# Design review: a minibinder for a Caudoviricetes virion structural protein

Target, a virion structural protein from Caudoviricetes, or possibly one domain of it: MQRLARIKAEHLLMNQGLRKALDFYDRHAAAHTLYTRDFALNVVLTSHAMLNIESGPQVDINLLLASLFLRLPTSSDYNFKHTVDVTRSFFKQNPITGNGERVLAYILDQETEMRPVTDMGSVLHDAEILTFLIQPPSSIIEYVRGKTGHDVESSRLFLERIVVSQVMYTSLGRSMLRDLSASILIDLRS

Starting minibinder, 85 residues: MKLLKIFERRYSEIRKRYDESDSPEDVWDALFRVVYKLLFNVDPELMRKAFSVFLEFLREGKFGNIEEIFEKIRKIVKEYDEENE

The two are predicted to dock like this:
Amino acid sequence: MQRLARIKAEHLLMNQGLRKALDFYDRHAAAHTLYTRDFALNVVLTSHAMLNIESGPQVDINLLLASLFLRLPTSSDYNFKHTVDVTRSFFKQNPITGNGERVLAYILDQETEMRPVTDMGSVLHDAEILTFLIQPPSSIIEYVRGKTGHDVESSRLFLERIVVSQVMYTSLGRSMLRDLSASILIDLRS
Amino acid sequence: MKLLKIFERRYSEIRKRYDESDSPEDVWDALFRVVYKLLFNVDPELMRKAFSVFLEFLREGKFGNIEEIFEKIRKIVKEYDEENE
């Protein structure tokens, strides 16, 4: 994970579409405990790395943009509908940067219990879950506590259940989840 | 507001995907994911109430009563929709 992020960062920073989108992100993102700028960049790097491992070296600007915008917080409470609206606004202002219909399709794939309908929606799903699960468990627990008012132990049980219940849609995502889950569950139960 | 219709549609998707041969825990997890995805990003009070329903069954390891869990949460969502017309 860490080595993949380093290798890919230099190549991605040269992409003008991604830089334009990151500037837009920085103007619109609110402060959020979990869905930070670093979180968004880690989704970008993880999804890019997963695509390149599965399908060979490439840059898919639409996957990068979907990854960046998926968890763009418009307030201290994340709102999926508002994030979709802000993403639409980006493409109204930047109609030649990537393909807005594809980017929105990948983001909207995240809203259903059914399998994503797009291949890149599957990659994005798995990348976001892996990025979420590598966050410090205490940070995730505090977010759940703050949002719900439940105590620490109840919030820990919630996170444990999120971890054990994940469904991954790529072969690589399933493999990476297996390795990560054992470590996380030990941490949550201690 | 149409939160109830979305929730009922998501539950219908679970019923189409899973059948009697599937583990009750897998079906429970599918409903849990639907509720968490749907409510995590809507309203903290809804999330708290729905999560409390799941906690009741989770603490005792009771995964088999999926329809009871669905109906309890459906009632909570319905009341929310009515209050926020």

## The site

In the starting design, binder helices 2 and 3 meet a target helix carrying Ser154, Phe158, Arg161, Ile162 and Ser165, which offers hydrophobic surface beside a positive charge. Binder helix 1 lies along the target's acidic stretch from Glu111 to Met114.

All structures and binding outcomes here are computer predictions, not measurements. Each variant is made from the best design so far, and substitutions always name binder residues.

## Helices 2 and 3 and their surroundings

The substitution p.Phe40Gln replaces a helix 2 ring that rests against target Tyr143. This binder is predicted to bind more weakly than the starting design, which is retained. It has no reliable modelled position on the target; a polar amide is probably a poor replacement for aromatic packing.

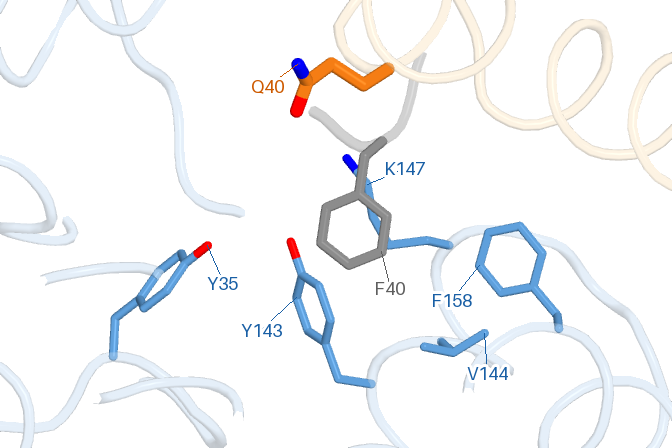
The substitution p.Phe40Gln, with the old side chain in gray, the new one in orange, and target residues including Tyr143, Lys147 and Phe158 in blue. Throughout, dashed lines are the polar contacts of just the one model drawn; the text follows the consensus of the predictions, so the two can differ.

In p.Arg17Lys/p.Tyr36Lys/p.Phe63Ile, the original arginine hydrogen-bonds to the backbone of target Glu113, the tyrosine covers target Phe158 and Ile162, and the loop phenylalanine touches target Arg161. Predicted affinity is lower than for the starting design, and the variant is dropped. Its placement is uncertain. Putting lysine against hydrophobic residues is a plausible cost, but the substitutions cannot be judged separately.

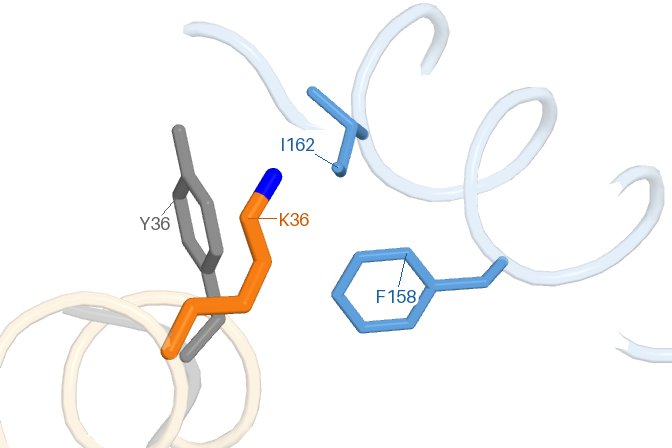
The substitution p.Tyr36Lys, laid onto the earlier design's pose beside target Phe158 and Ile162.

On helix 3, p.Leu55Phe enlarges a side chain lying against target His150 and Ser154. Computed affinity decreases, so leucine stays. No dependable pose emerges, though the rigid ring may fit this spot less easily than leucine.

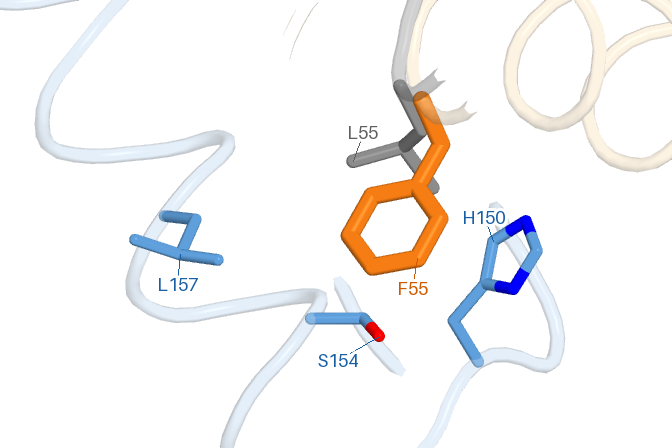
The substitution p.Leu55Phe beside target His150, Ser154 and Leu157.

The substitution p.Val34Tyr changes a small helix 2 residue in contact with target Glu113. This binder is expected to bind more weakly than the starting design and is set aside. Its contacts cannot be assigned with confidence; crowding by the much larger tyrosine is one possibility.

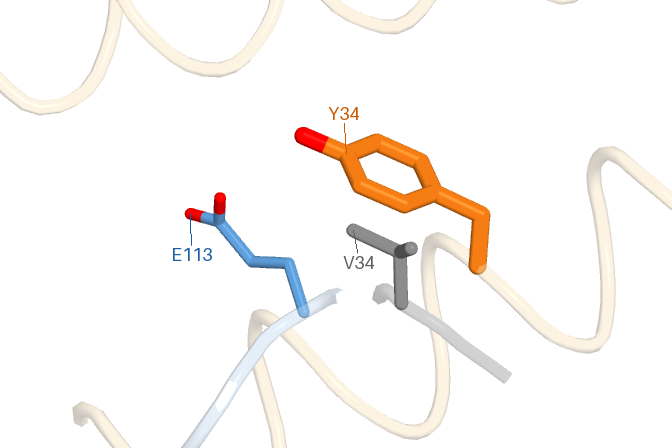
The substitution p.Val34Tyr beside target Glu113.

Next door, p.Arg33Glu reverses the charge of a residue that forms a salt bridge with target Glu113, hydrogen-bonds to the Ser165 backbone, and lies against Ser165 and Val167. Predicted affinity is lower, and arginine is kept. The complex is poorly defined, but repulsion from target Glu113 is a reasonable inference.

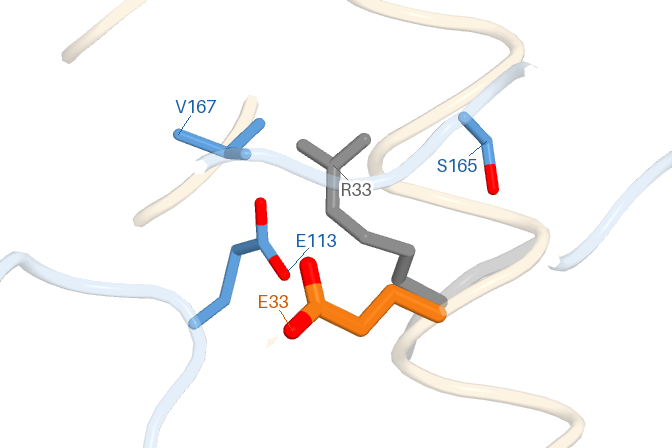
The substitution p.Arg33Glu, laid onto the earlier design's pose with target Glu113, Ser165 and Val167.

## Helix 3 and the surface around target Phe158

The substitution p.Phe51Val shrinks a side chain that touches target His150, Ser154 and Phe158. Predicted affinity increases greatly, making this the best design so far. Valine keeps target His150 and Phe158, leaves Ser154 and picks up Thr148. The original ring may have prevented helix 3 from seating well toward that threonine.

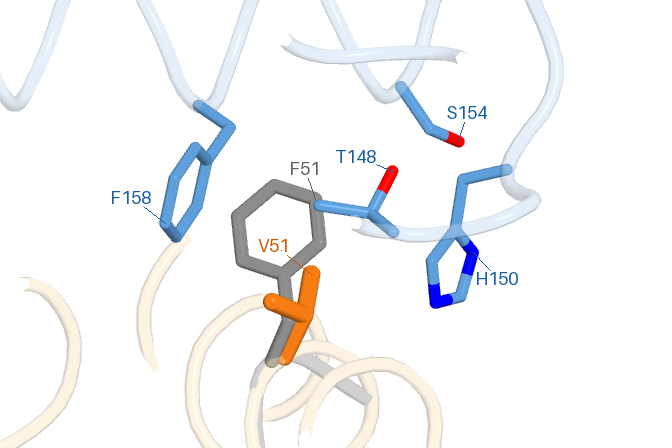
The substitution p.Phe51Val among target Thr148, His150, Ser154 and Phe158.

Variant p.Arg10Ala/p.Val51Trp/p.Ser52Glu replaces that valine. It also removes an arginine that touches target Glu111 and Thr112 and hydrogen-bonds to the Glu111 backbone, and a serine hydrogen-bonded to target His150. This binder is predicted to bind far more strongly than the best design so far, and all three substitutions are carried forward.

Trp51 spans target Thr148, Leu157, Phe158 and Arg161 and hydrogen-bonds to Ser154. Ala10 touches target Glu113, while Glu52 has no persistent partner. Elsewhere, binder Arg33 gains packing against target Ser165 but loses its hydrogen bond there and its salt bridge to Glu113, and binder Glu25 loses its packing against target Arg161. The indole's broad surface and hydrogen bond could explain the gain, although its share is not isolated.

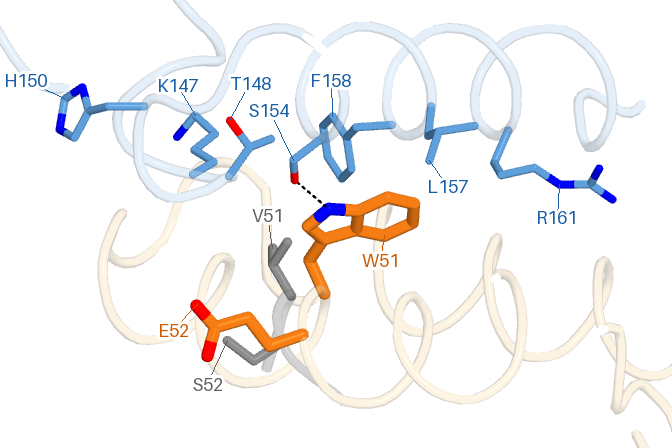
The substitutions p.Val51Trp/p.Ser52Glu with target residues including Thr148, His150, Ser154, Leu157, Phe158 and Arg161.

## Around target Arg161

The substitution p.Leu58Asn puts an amide in place of a helix 3 leucine that leans on target Arg161. Predicted affinity is similar to that of the best design so far, which stays unchanged. Asparagine only grazes target Leu157, suggesting that the leucine's packing contributes little.

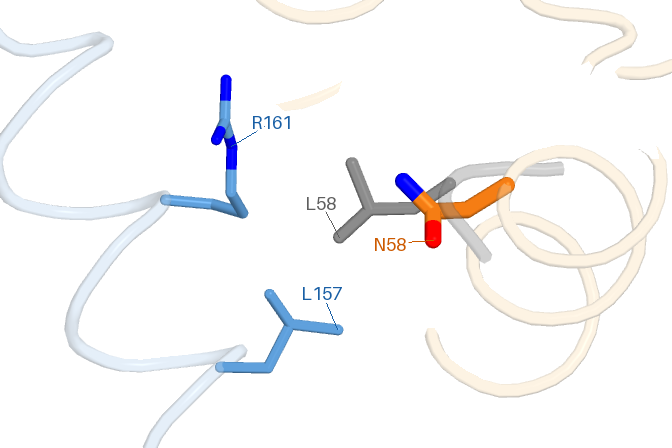
The substitution p.Leu58Asn near target Leu157 and Arg161.

On helix 2, p.Glu25Leu removes a carboxylate that still forms a salt bridge with target Arg161. Modelled affinity decreases, so glutamate remains. Leucine makes only glancing contact with the arginine. The cost could come from losing the charge pair or from placing a hydrophobic group in a polar setting.

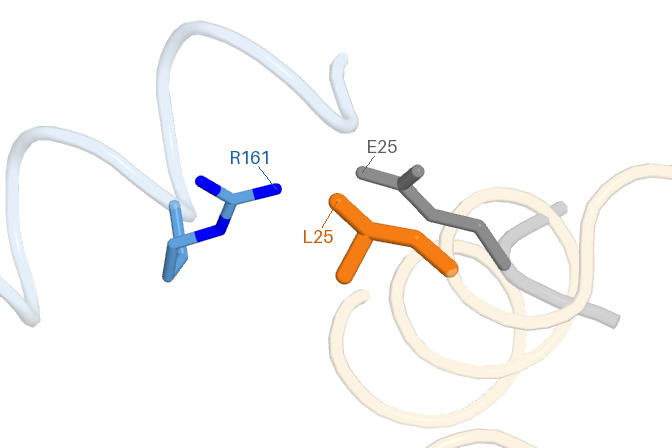
The substitution p.Glu25Leu near target Arg161.

## The face of helix 2 and the following loop

The substitution p.Phe32Ile replaces a ring seated against target Phe158, Arg161 and Ile162. This binder is predicted to bind far more weakly and is not kept. It cannot be placed reliably. Since isoleucine is also hydrophobic, the ring's reach and flat shape probably matter.

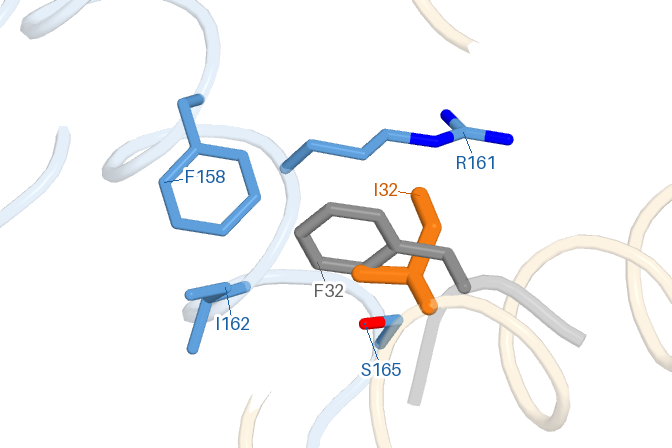
The substitution p.Phe32Ile with target Phe158, Arg161, Ile162 and Ser165.

Variant p.Glu25Asp/p.Arg33His/p.Asn41Pro shortens the glutamate paired with target Arg161 and changes two other polar residues. Binder Arg33 now hydrogen-bonds to target His125 and Tyr169 and lies against Ser165 and Val167. Binder Asn41, in the loop, touches target Tyr35 and Tyr78 and hydrogen-bonds to the former. Predicted affinity is far lower, and the variant is discarded. No trustworthy pose results. Shorter side chains may miss their partners and proline may distort the loop, but no single cause can be identified.

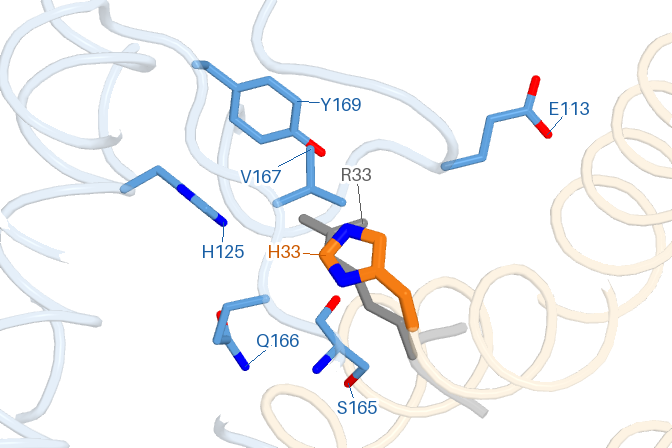
The substitution p.Arg33His with target residues including His125, Ser165, Val167 and Tyr169.

In p.Phe40Leu/p.Pro44Tyr/p.Leu58Val, the outgoing phenylalanine now sits among target Phe132, Tyr143, Val144, Lys147 and Phe158, its backbone hydrogen-bonded to Lys147. The proline, on helix 3, skims target Gly146 and Lys147, and the leucine meets target Arg161. Computed affinity decreases sharply, and none of the changes is kept. The binding arrangement is unresolved. Loss of the Phe40 ring would agree with the p.Phe40Gln result, though either accompanying substitution could contribute.

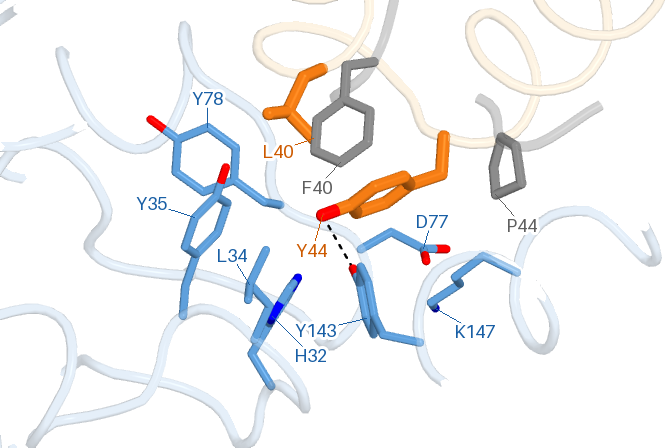
The substitutions p.Phe40Leu/p.Pro44Tyr with target residues including Tyr35, Tyr78, Tyr143 and Lys147.

## Helix 1 and the acidic stretch

The substitution p.Ile6Arg changes a residue that only brushes target Glu113. This binder is predicted to bind more strongly and becomes the best design so far. Arg6 forms a salt bridge with target Glu113 and a hydrogen bond to the Glu111 backbone. Its length and positive charge likely let it use polar partners that isoleucine cannot.

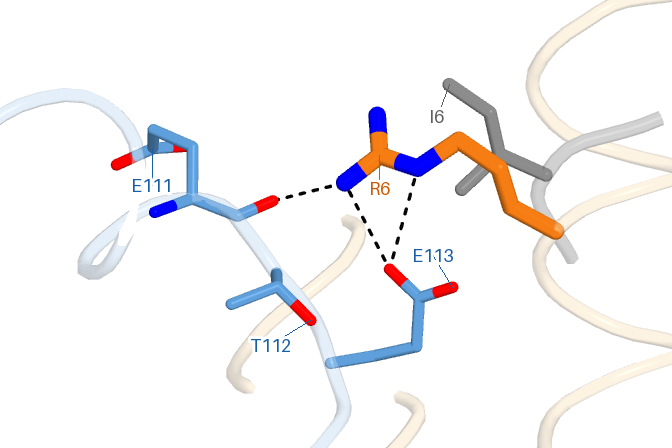
The substitution p.Ile6Arg beside target Glu111, Thr112 and Glu113.

## Along the target helix from Ser154 to Arg161

The substitution p.Glu25Phe puts an aromatic ring in place of the glutamate bridged to target Arg161. Predicted affinity is far lower than for the best design so far, which is retained. Phe25 finds no lasting contact, and the binder shifts. Its Arg6 loses the hydrogen bond to target Glu111, its Glu13 leaves target Met114, and its Tyr36 leaves target Phe158. A bulky hydrophobic group here appears to disturb the fit well beyond its own position.

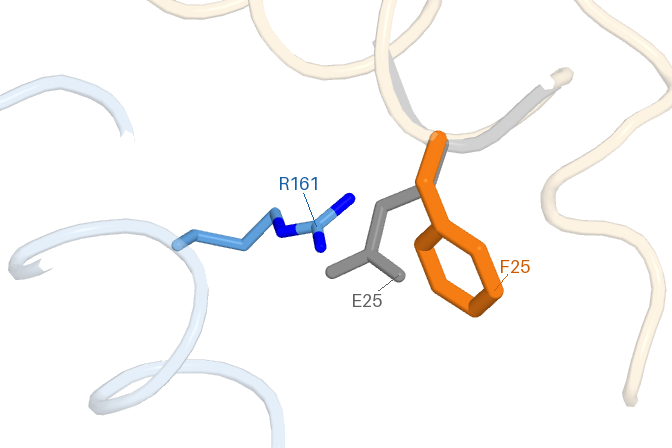
The substitution p.Glu25Phe near target Arg161, with the old binder laid onto the new pose.

The substitution p.Glu25Arg reverses the binder's charge in the same salt bridge. Modelled affinity roughly matches that of the best design so far, so glutamate stays. Arg25 sits close to target Arg161 despite their like charges, and the contacts do not explain this tolerance. Taken with leucine and phenylalanine, the result suggests that a long polar side chain matters more here than the salt bridge.

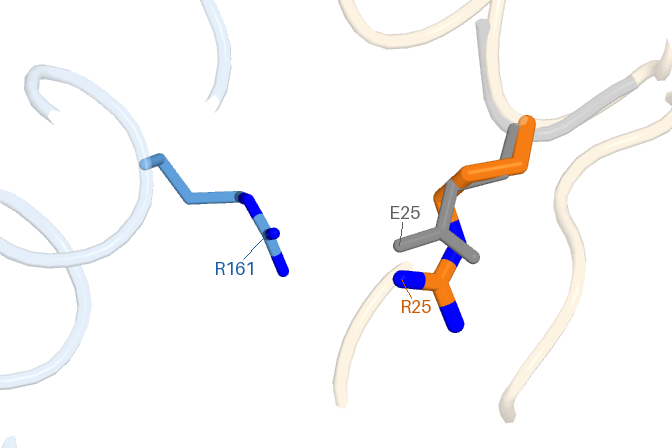
The substitution p.Glu25Arg near target Arg161.

The substitution p.Trp51Asn removes the indole that covers target Thr148, Leu157, Phe158 and Arg161 and hydrogen-bonds to Ser154. This binder is predicted to bind far more weakly, and tryptophan is kept. No convincing pose is found. Asparagine can donate a hydrogen bond but probably lacks the necessary nonpolar surface. Size alone cannot explain this position, since valine outperforms phenylalanine; shape likely matters too, with valine and tryptophan both reaching target Thr148.

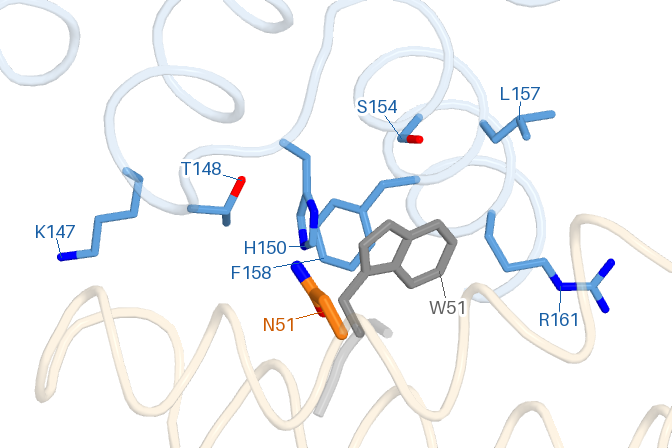
The substitution p.Trp51Asn with target residues including Thr148, Ser154, Leu157, Phe158 and Arg161.

## The whole interface

The best design overall is p.Ile6Arg/p.Arg10Ala/p.Phe51Trp/p.Ser52Glu relative to the start. It is predicted to bind far more strongly than the starting design, with a confidently modelled interface.

Final sequence: MKLLKRFERAYSEIRKRYDESDSPEDVWDALFRVVYKLLFNVDPELMRKAWEVFLEFLREGKFGNIEEIFEKIRKIVKEYDEENE

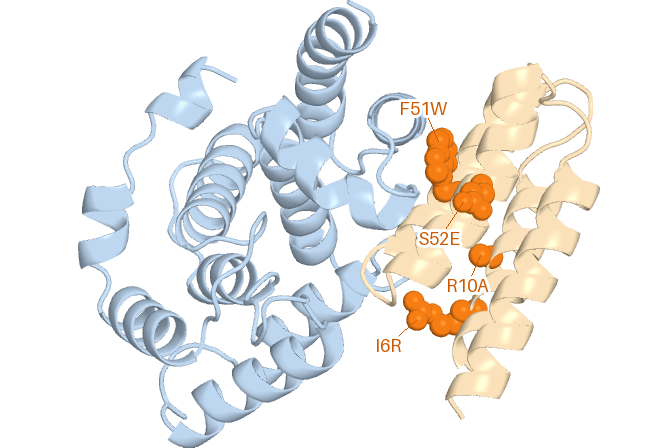
The final complex, with the target in pale blue, the binder in pale orange and side chains that differ from the start as orange spheres.

The predictions favor aromatic packing around target Phe158: binder Phe32 toward target Ile162, binder Phe40 toward target Tyr143, and binder Trp51 reaching from target Thr148 to Arg161 with a hydrogen bond to Ser154. Binder Tyr36 shares this patch, though it is not tested alone.

Around that center, they favor arginine at binder position 6 for target Glu111 and Glu113, arginine at 33 near target Ser165 and Tyr169, and a long side chain of either charge at 25. Binder Asp29 and Asn41 make polar contacts with target Arg161 and Tyr35 respectively, but their individual value is unknown, as is that of binder Ala10 and Glu52. Position 58 tolerates asparagine as well as leucine.

In the binder, the predictions disfavor giving up the rings at 32 and 40, a small polar residue at 51, hydrophobic residues at 25, a negative charge at 33, and aromatic bulk at 34 or 55, although these last three positions are tested singly only in the starting design.